The binder covers a largely hydrophobic face of its target, made of several strands, an adjoining loop and the edge of a helix. The target is a DUF3168 domain-containing protein from Arcobacteraceae, possibly just one domain of it. All structures and binding outcomes here are a model's predictions, and none comes from an experiment.

Target sequence: MAIDKAKAKVKKILSLDLIDAVGIINTQGNYIYLVGTRREDTLNTKYTFAISIMGHSLVGSSESSEQLLEQALKEIYDYEVGTAKDLEVSSKLVEFEELLGYVVTLSLIETTK

Starting design, an 86-residue minibinder: SRMIKLLQKIANALKAAGLKEEDNEVAHEIYSAVNYTQFAETNAEKAERLQQMVDIFEENQEFLSEQLPGYDEFVEELKELVEEYQ

Folding the sequences together gives this model.
């Protein structure tokens, strides 16, 4: 329940259509999955998500993984500025089999209930 | 790789058992752990993330041993891989 609420908020921050990952990511796509949770205090839990932007071809096309990464990072930055929050964003180049892409990690704090 | 094949088997077993990410919190945790582990790059990352999977399976032993065919074998294989990557 709280995980789904936090995930929905990430989906609203980003314009990318994110597929909920269920099983090995081995095809082109933009995926979201939970990396971890951490109780911050009695009322708040930090949810860390990963977004995998995988397998979009050709650097320099309008839909390359690099361009989608830049778009996502800008959208997260705009949210951080607009809400005065730090989502602890990081990104990393990754590969899996024949797929190259990026994993973006971010954290949201939500009220535990 | 042997790790990836095991991760695929676990995910497939969850699906075959009808344990769905959207309505089962334990399944959601395991599916997420599969994806987190799939992108581990170093042997240390692989061992750490596989150990987290062992912990999830053991913390949910009563539920998984009843609901997930192959539970004992999955735990054994996960532990073997943790040792292999350490």
């Amino acid at each position: 329940m709280a995980i789904d609420k936090a995930k929905a908020k990430v989906k609203k921050i980003l314009s990318l259509d994110l597929i909920d990952a269920v099983g090995i990511i081995n095809t082109q796509g933009n995926y979201i999955y939970l990396v971890g949770t951490r109780r911050e205090d009695t009322l708040n839990t930090k949810y860390t998500f990963a977004i995998s932007i995988m397998g979009h071809s050709l650097v320099g096309s309008s839909e390359s993984s690099e361009q989608l990464l830049e778009q996502a990072l800008k959208e997260i930055y705009d949210y951080e500025v607009g809400t005065a929050k730090d989502l602890e964003v990081s990104s990393k180049l990754v590969e899996f089999e024949e797929l190259l892409g990026y994993v973006v990690t971010l954290s949201l704090i939500e009220t535990t209930k | 790789s042997r790790m990836i094949k095991l991760l695929q088997k676990i995910a497939n077993a969850l699906k075959a058992a009808g344990l769905k990410e959207e309505d089962n919190e334990v399944a959601h945790e395991i599916y997420s752990a599969v994806n987190y582990t799939q992108f581990a790059e170093t042997n240390a990352e692989k061992a750490e993330r596989l150990q987290q999977m062992v912990d999830i399976f053991e913390e949910n032993q009563e539920f998984l041993s009843e609901q997930l065919p192959g539970y004992d074998e999955f735990v054994e294989e996960l532990k073997e891989l943790v040792e292999e990557y350490q």

The binder's second helix makes most of the contacts, with Asn35 and Gln38 along the target's loop and Phe39 over its strands. Its first helix leans on target Ile24 and Phe96, while its Glu41 and Glu45 pair with target Lys92. Each mutant is made from the incumbent, the best design so far.

## Mutant 1

What does E21A/Y31I do to the starting design?

Prediction: It is far more likely to bind, by the model, and becomes the incumbent. In a binder loop, Ala21 gives up a salt bridge with target Lys7 and contact with Val22, but removes a negative charge near target Asp20. In the second helix, Ile31 meets target Val22 as tyrosine did. Less repulsion or a more compact hydrophobic fit may outweigh the lost contacts.

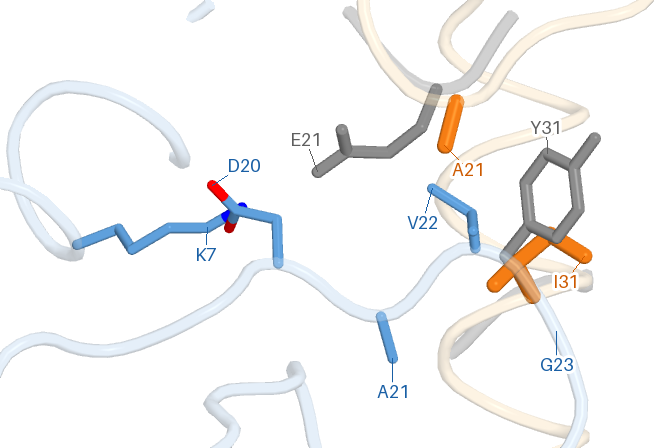
Y31I and E21A, with old side chains gray and new ones orange, beside target Lys7, Asp20 and Val22 in blue. Here and below, any dashes link polar atoms that lie close in one sampled model; a bond that most other predictions lack is treated as absent in the text.

## Mutant 2

How does N35E/E41M fare?

Prediction: Predicted affinity is much lower, so the incumbent stays. Binder Glu35 keeps asparagine's contacts and adds target Ala21 and a hydrogen bond to the Val22 backbone, but may pay for burying a charge. In the loop after the second helix, Met41 loses the salt bridge with target Lys92. Extra contacts need not mean a better design.

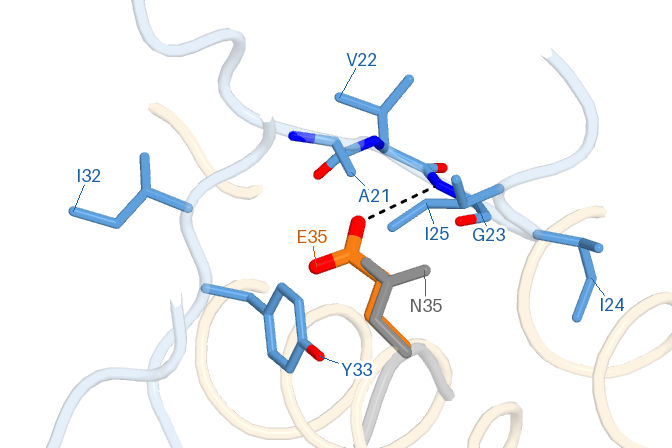
N35E beside the target's Ala21 to Ile25 loop and Tyr33.

## Mutant 3

What follows when Y36L/F39M replaces two aromatic rings in the second helix?

Prediction: The mutant is predicted to bind far worse and is dropped. Binder Tyr36 lay against target Tyr33 and Val35, and Phe39 nestled among target residues including Ile25, Met54 and Val94. The model cannot place the mutant reliably, suggesting that hydrophobicity alone does not replace the shape of one or both rings.

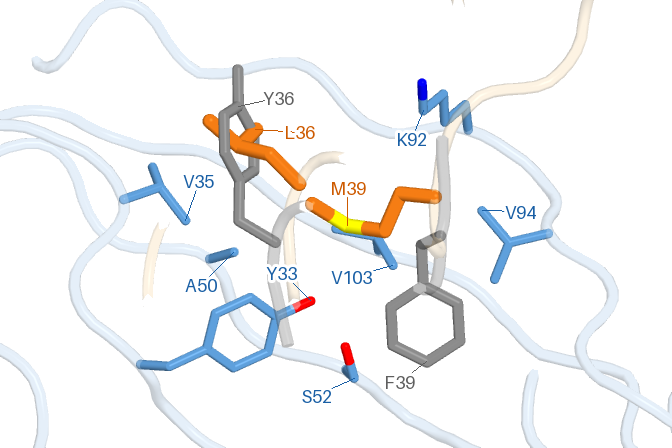
F39M and Y36L with target Tyr33, Val35, Val94 and Val103.

## Mutant 4

Where does S32G/Y36H lead?

Prediction: This pair is predicted to be helpful and is carried forward. Binder Gly32 loses serine's hydrogen bond to the target Leu34 backbone, and His36 keeps target Val35 but leaves Tyr33. Meanwhile, binder Glu25 and His28 gain contact with target Ile3. Smaller side chains may let the second helix settle differently.

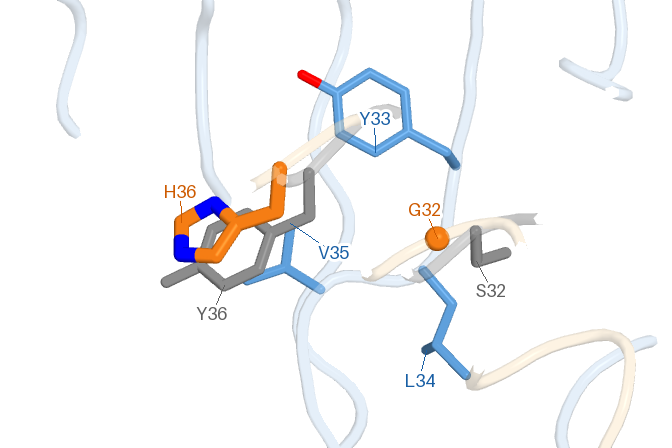
Y36H and S32G alongside target Tyr33, Leu34 and Val35.

## Mutant 5

How does the second helix respond to Q38V/F39V?

Prediction: The model makes binding less likely, and the incumbent stands. Binder Gln38 lay against target Ile24 and Ile25 and hydrogen-bonded to the latter's backbone, whereas Val38 meets target Phe96. Of Phe39's broad pocket, Val39 reaches only target Val94. Valine seems too short here, and its side chain cannot form hydrogen bonds.

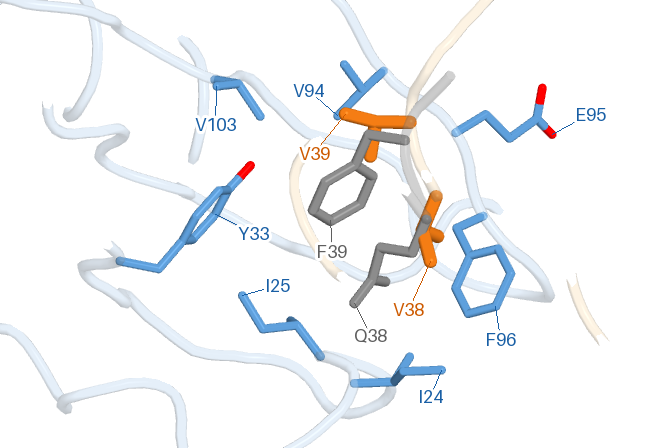
F39V and Q38V among target Ile24, Ile25, Val94 and Phe96.

## Mutant 6

What is the effect of A11V/G32S/N35H?

Prediction: The edits are predicted to be very harmful and are discarded. Binder Ala11, in the first helix, and Gly32 only grazed the target, while Asn35 hydrogen-bonded to the target Gly23 backbone. Every replacement is larger, so crowding is plausible, but there is no dependable model of the complex to confirm it.

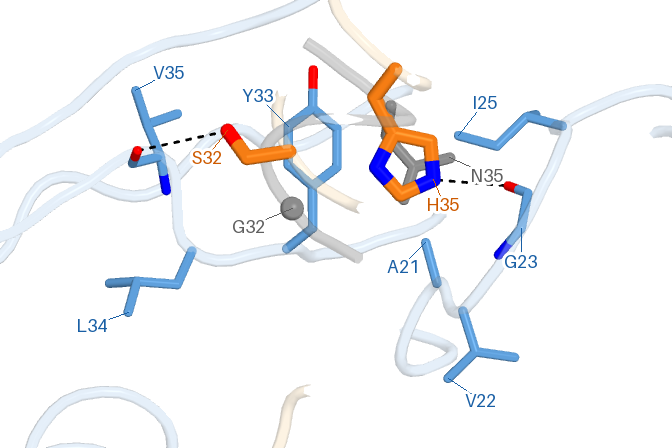
N35H and G32S near target Gly23, Ile25, Tyr33 and Leu34.

## Mutant 7

What comes of I31S/N35S/F39D, all in the second helix?

Prediction: Predicted affinity falls sharply, and nothing is kept. Binder Ile31 covered target Val22, Asn35 held the target's loop, and Phe39 filled the hydrophobic pocket. The mutant's placement is uncertain, but the serines offer less surface, and aspartate would be costly to bury.

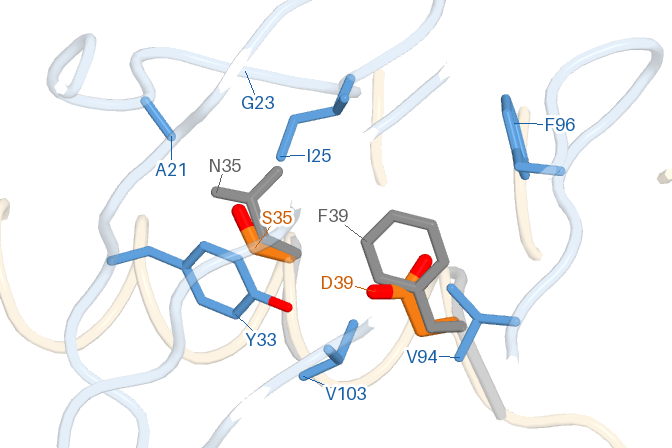
F39D and N35S overlaid on the incumbent's pose, with target Gly23, Ile25, Tyr33 and Val94.

## Mutant 8

Does E29D/E41L change the picture?

Prediction: It is predicted to bind worse and is set aside. Binder position 29, in the second helix, stays at the fringe of the interface. Leu41 still rests against target Lys92 but cannot form glutamate's salt bridge, which is the likelier cause of the decline.

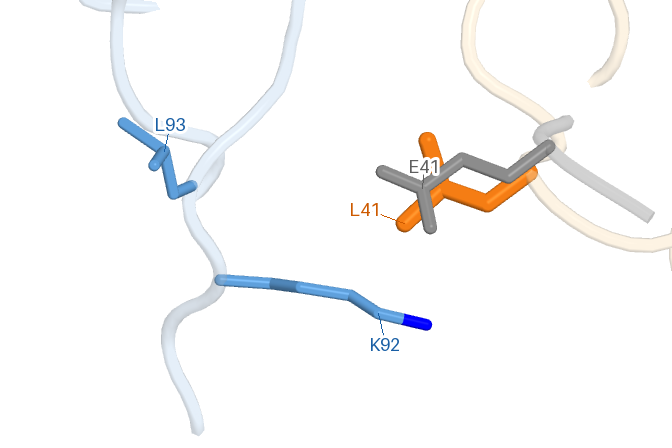
E41L next to target Lys92 and Leu93.

## Mutant 9

What should we expect from D23W/Q38R/F39K?

Prediction: By the model, this mutant is much less likely to bind, and the incumbent remains. Binder loop residue Asp23 only brushed target Met1, whereas Gln38 and Phe39 were central to the interface. No trustworthy arrangement emerges, perhaps because their positively charged replacements suit a hydrophobic surface poorly.

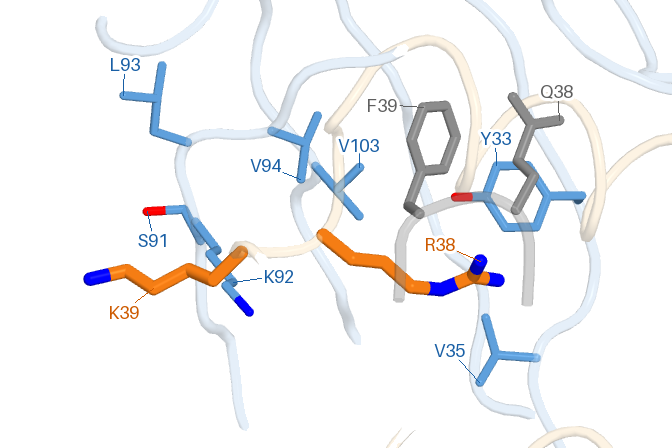
F39K and Q38R overlaid on the incumbent's pose, with target Tyr33, Lys92 and Val94.

## Mutant 10

How does G32N/F39R compare with the incumbent?

Prediction: It is predicted to bind much worse and goes no further. Asparagine adds bulk where binder Gly32 skimmed target Tyr33 and Leu34, and arginine brings charge to Phe39's nonpolar site. Either could be responsible, since the model leaves the new contacts unresolved.

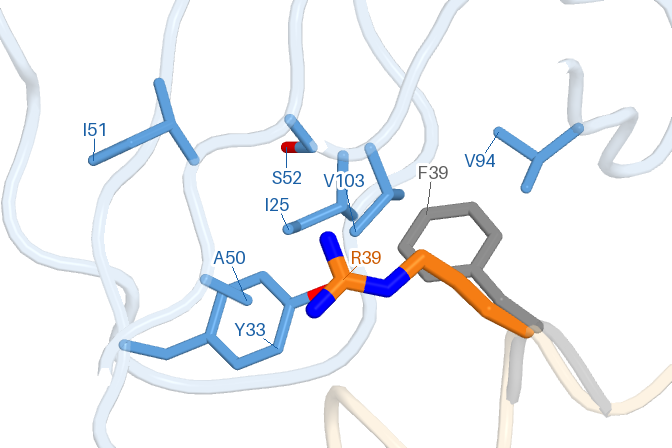
F39R overlaid on the incumbent's pose, with target Ile25, Tyr33, Ser52 and Val103.

## Mutant 11

What happens with L7E/E25D?

Prediction: Computed affinity is far lower, so neither edit is kept. In the first helix, Glu7 nearly loses leucine's contact with target Ile24. In the second, Asp25 shifts from target Ile3 to Met1, and Gln38 no longer nestles against target Ile24 and Ile25. Despite new contacts elsewhere, a charge beside Ile24 may unsettle this patch.

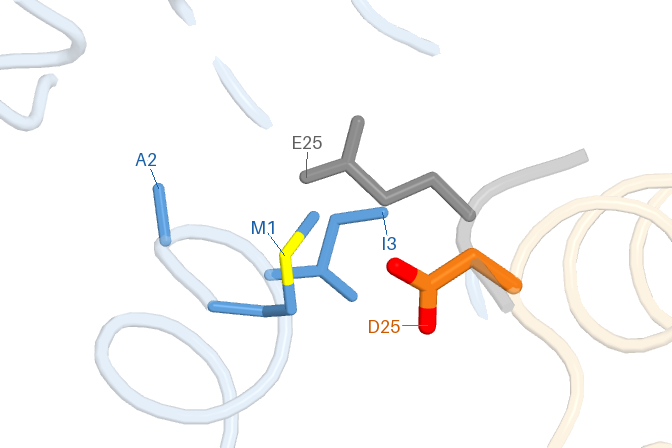
E25D beside target Met1, Ala2 and Ile3.

## Mutant 12

Which way does A21V/E29R/E41D move the design?

Prediction: Predicted affinity is higher, making this the new incumbent. Binder Val21 lightly reaches target Ala21 and Val22 as well as Met1, and Arg29 remains peripheral. Asp41 keeps the salt bridge to target Lys92 with a shorter side chain. These small differences do not clearly explain the gain.

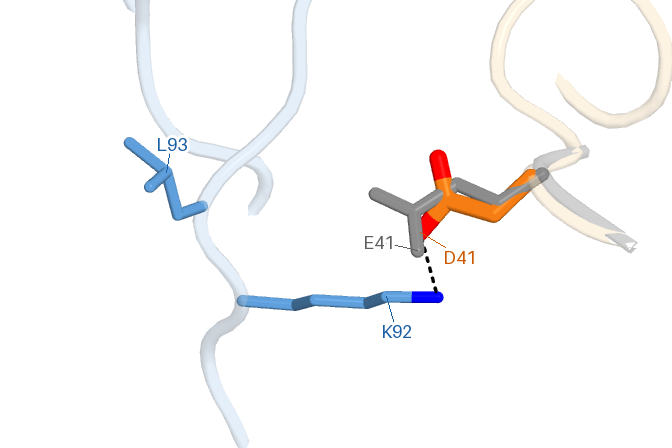
E41D with target Lys92 and Leu93.

## Mutant 13

What does the model make of H28E/H36Y?

Prediction: The pair is predicted to be harmless but no real help, so the incumbent is unchanged. Binder His28 touched target Ile3 and hydrogen-bonded to Lys7. Glu28 forms a salt bridge with that lysine but sits near target Asp4, so attraction and repulsion may cancel. Either ring at binder position 36 contacts target Val35.

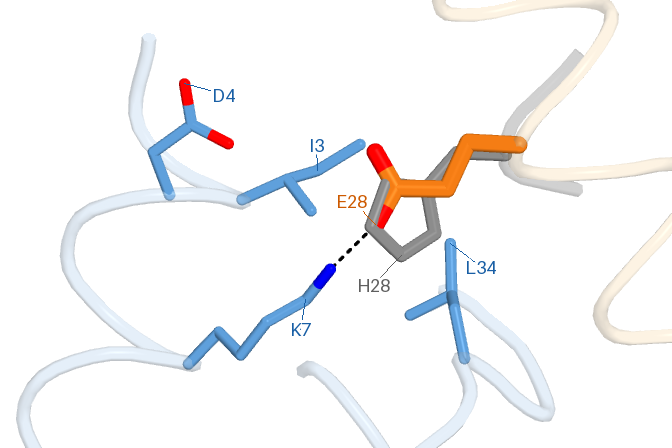
H28E among target Ile3, Asp4, Lys7 and Leu34.

## Mutant 14

How does G32H/D41E turn out?

Prediction: Modelled binding is far worse, and the mutant is dropped. Binder His32 leans on target Tyr33 and hydrogen-bonds to the Leu34 backbone, where glycine made only slight contact. Glu41 preserves the bridge to target Lys92. The contacts do not account for the loss, though histidine's bulk may shift the helix.

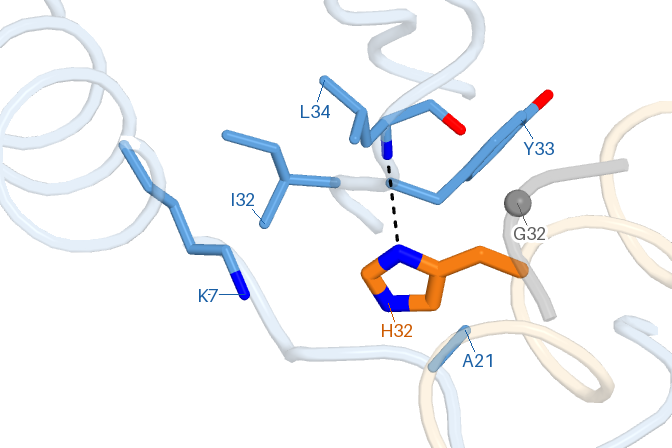
G32H near target Lys7, Tyr33 and Leu34.

## Mutant 15

What results from T37V/P69G?

Prediction: Predicted affinity is about the same, and the incumbent is retained. Neither binder position 37, in the second helix, nor 69, in a loop, engages the target consistently before or after. That may explain the tolerance, although some contacts rearrange elsewhere.

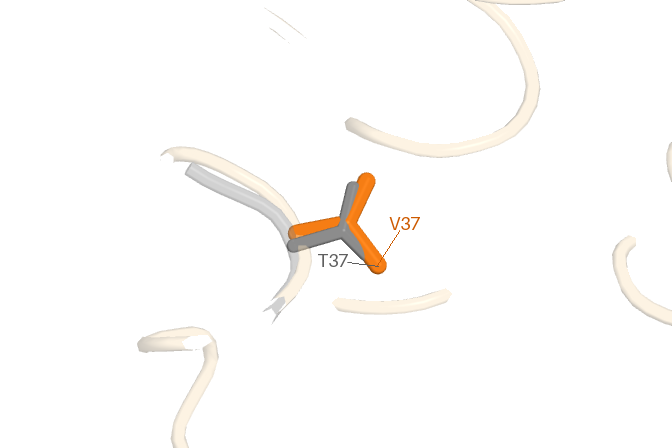
T37V, with no target residue near enough to be drawn.

## Mutant 16

What does G32R/N35T do?

Prediction: It is predicted to be strongly harmful and is not adopted. Binder Thr35 preserves asparagine's contacts, and Arg32 lies against target Leu34. However, binder Glu25 and His28 lose target Ile3, and binder Gln8 loses target Ile24. A large residue at position 32 may again disturb how the helix sits.

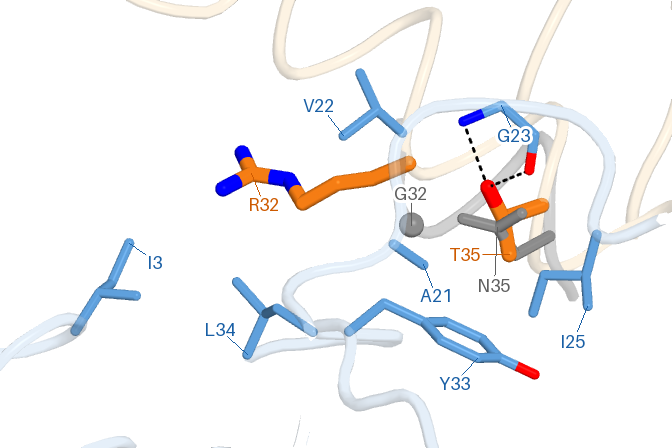
N35T and G32R with target Ile3, Gly23, Tyr33 and Leu34.

## What the predictions favor

The best design is mutant 12, which carries E21V/E29R/Y31I/S32G/Y36H/E41D relative to the start. It is predicted to bind far better than the starting design, and the model is confident of its interface.

Final sequence: SRMIKLLQKIANALKAAGLKVEDNEVAHRIIGAVNHTQFADTNAEKAERLQQMVDIFEENQEFLSEQLPGYDEFVEELKELVEEYQ

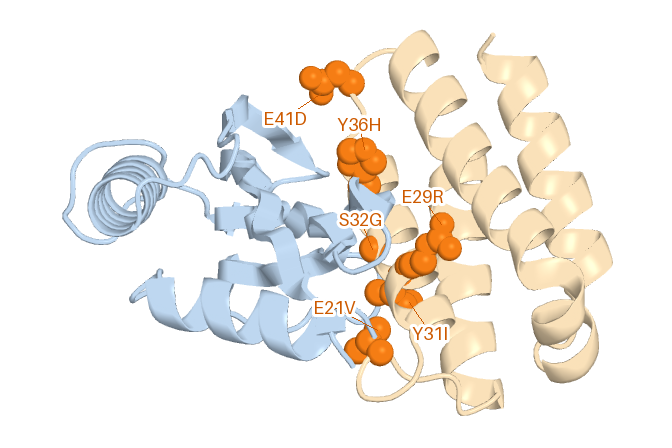
The whole final complex, with the target pale blue, the binder pale orange and side chains that differ from the start as orange spheres.

Every mutant combines edits, so preferences at single positions are inferences. At the centre, the predictions favor an aromatic Phe39 on the binder, seated among target Ile25, Tyr33, Ser52, Met54, Val94, Phe96 and Val103. Beside it they favor the neutral amides Asn35 and Gln38, which hydrogen-bond to the target backbone at Gly23 and Ile25.

Around this core, the favored binder has hydrophobic Leu7 and Val34 against target Ile24, and Ile31 against target Val22. It has glycine at position 32, a histidine or tyrosine ring at 36, and an acidic residue at 41 to pair with target Lys92. The predictions argue against charges at binder positions 7, 35, 38 and 39, against losing the ring at 39 or the acid at 41, and against bulk at 32, even when it adds local contacts.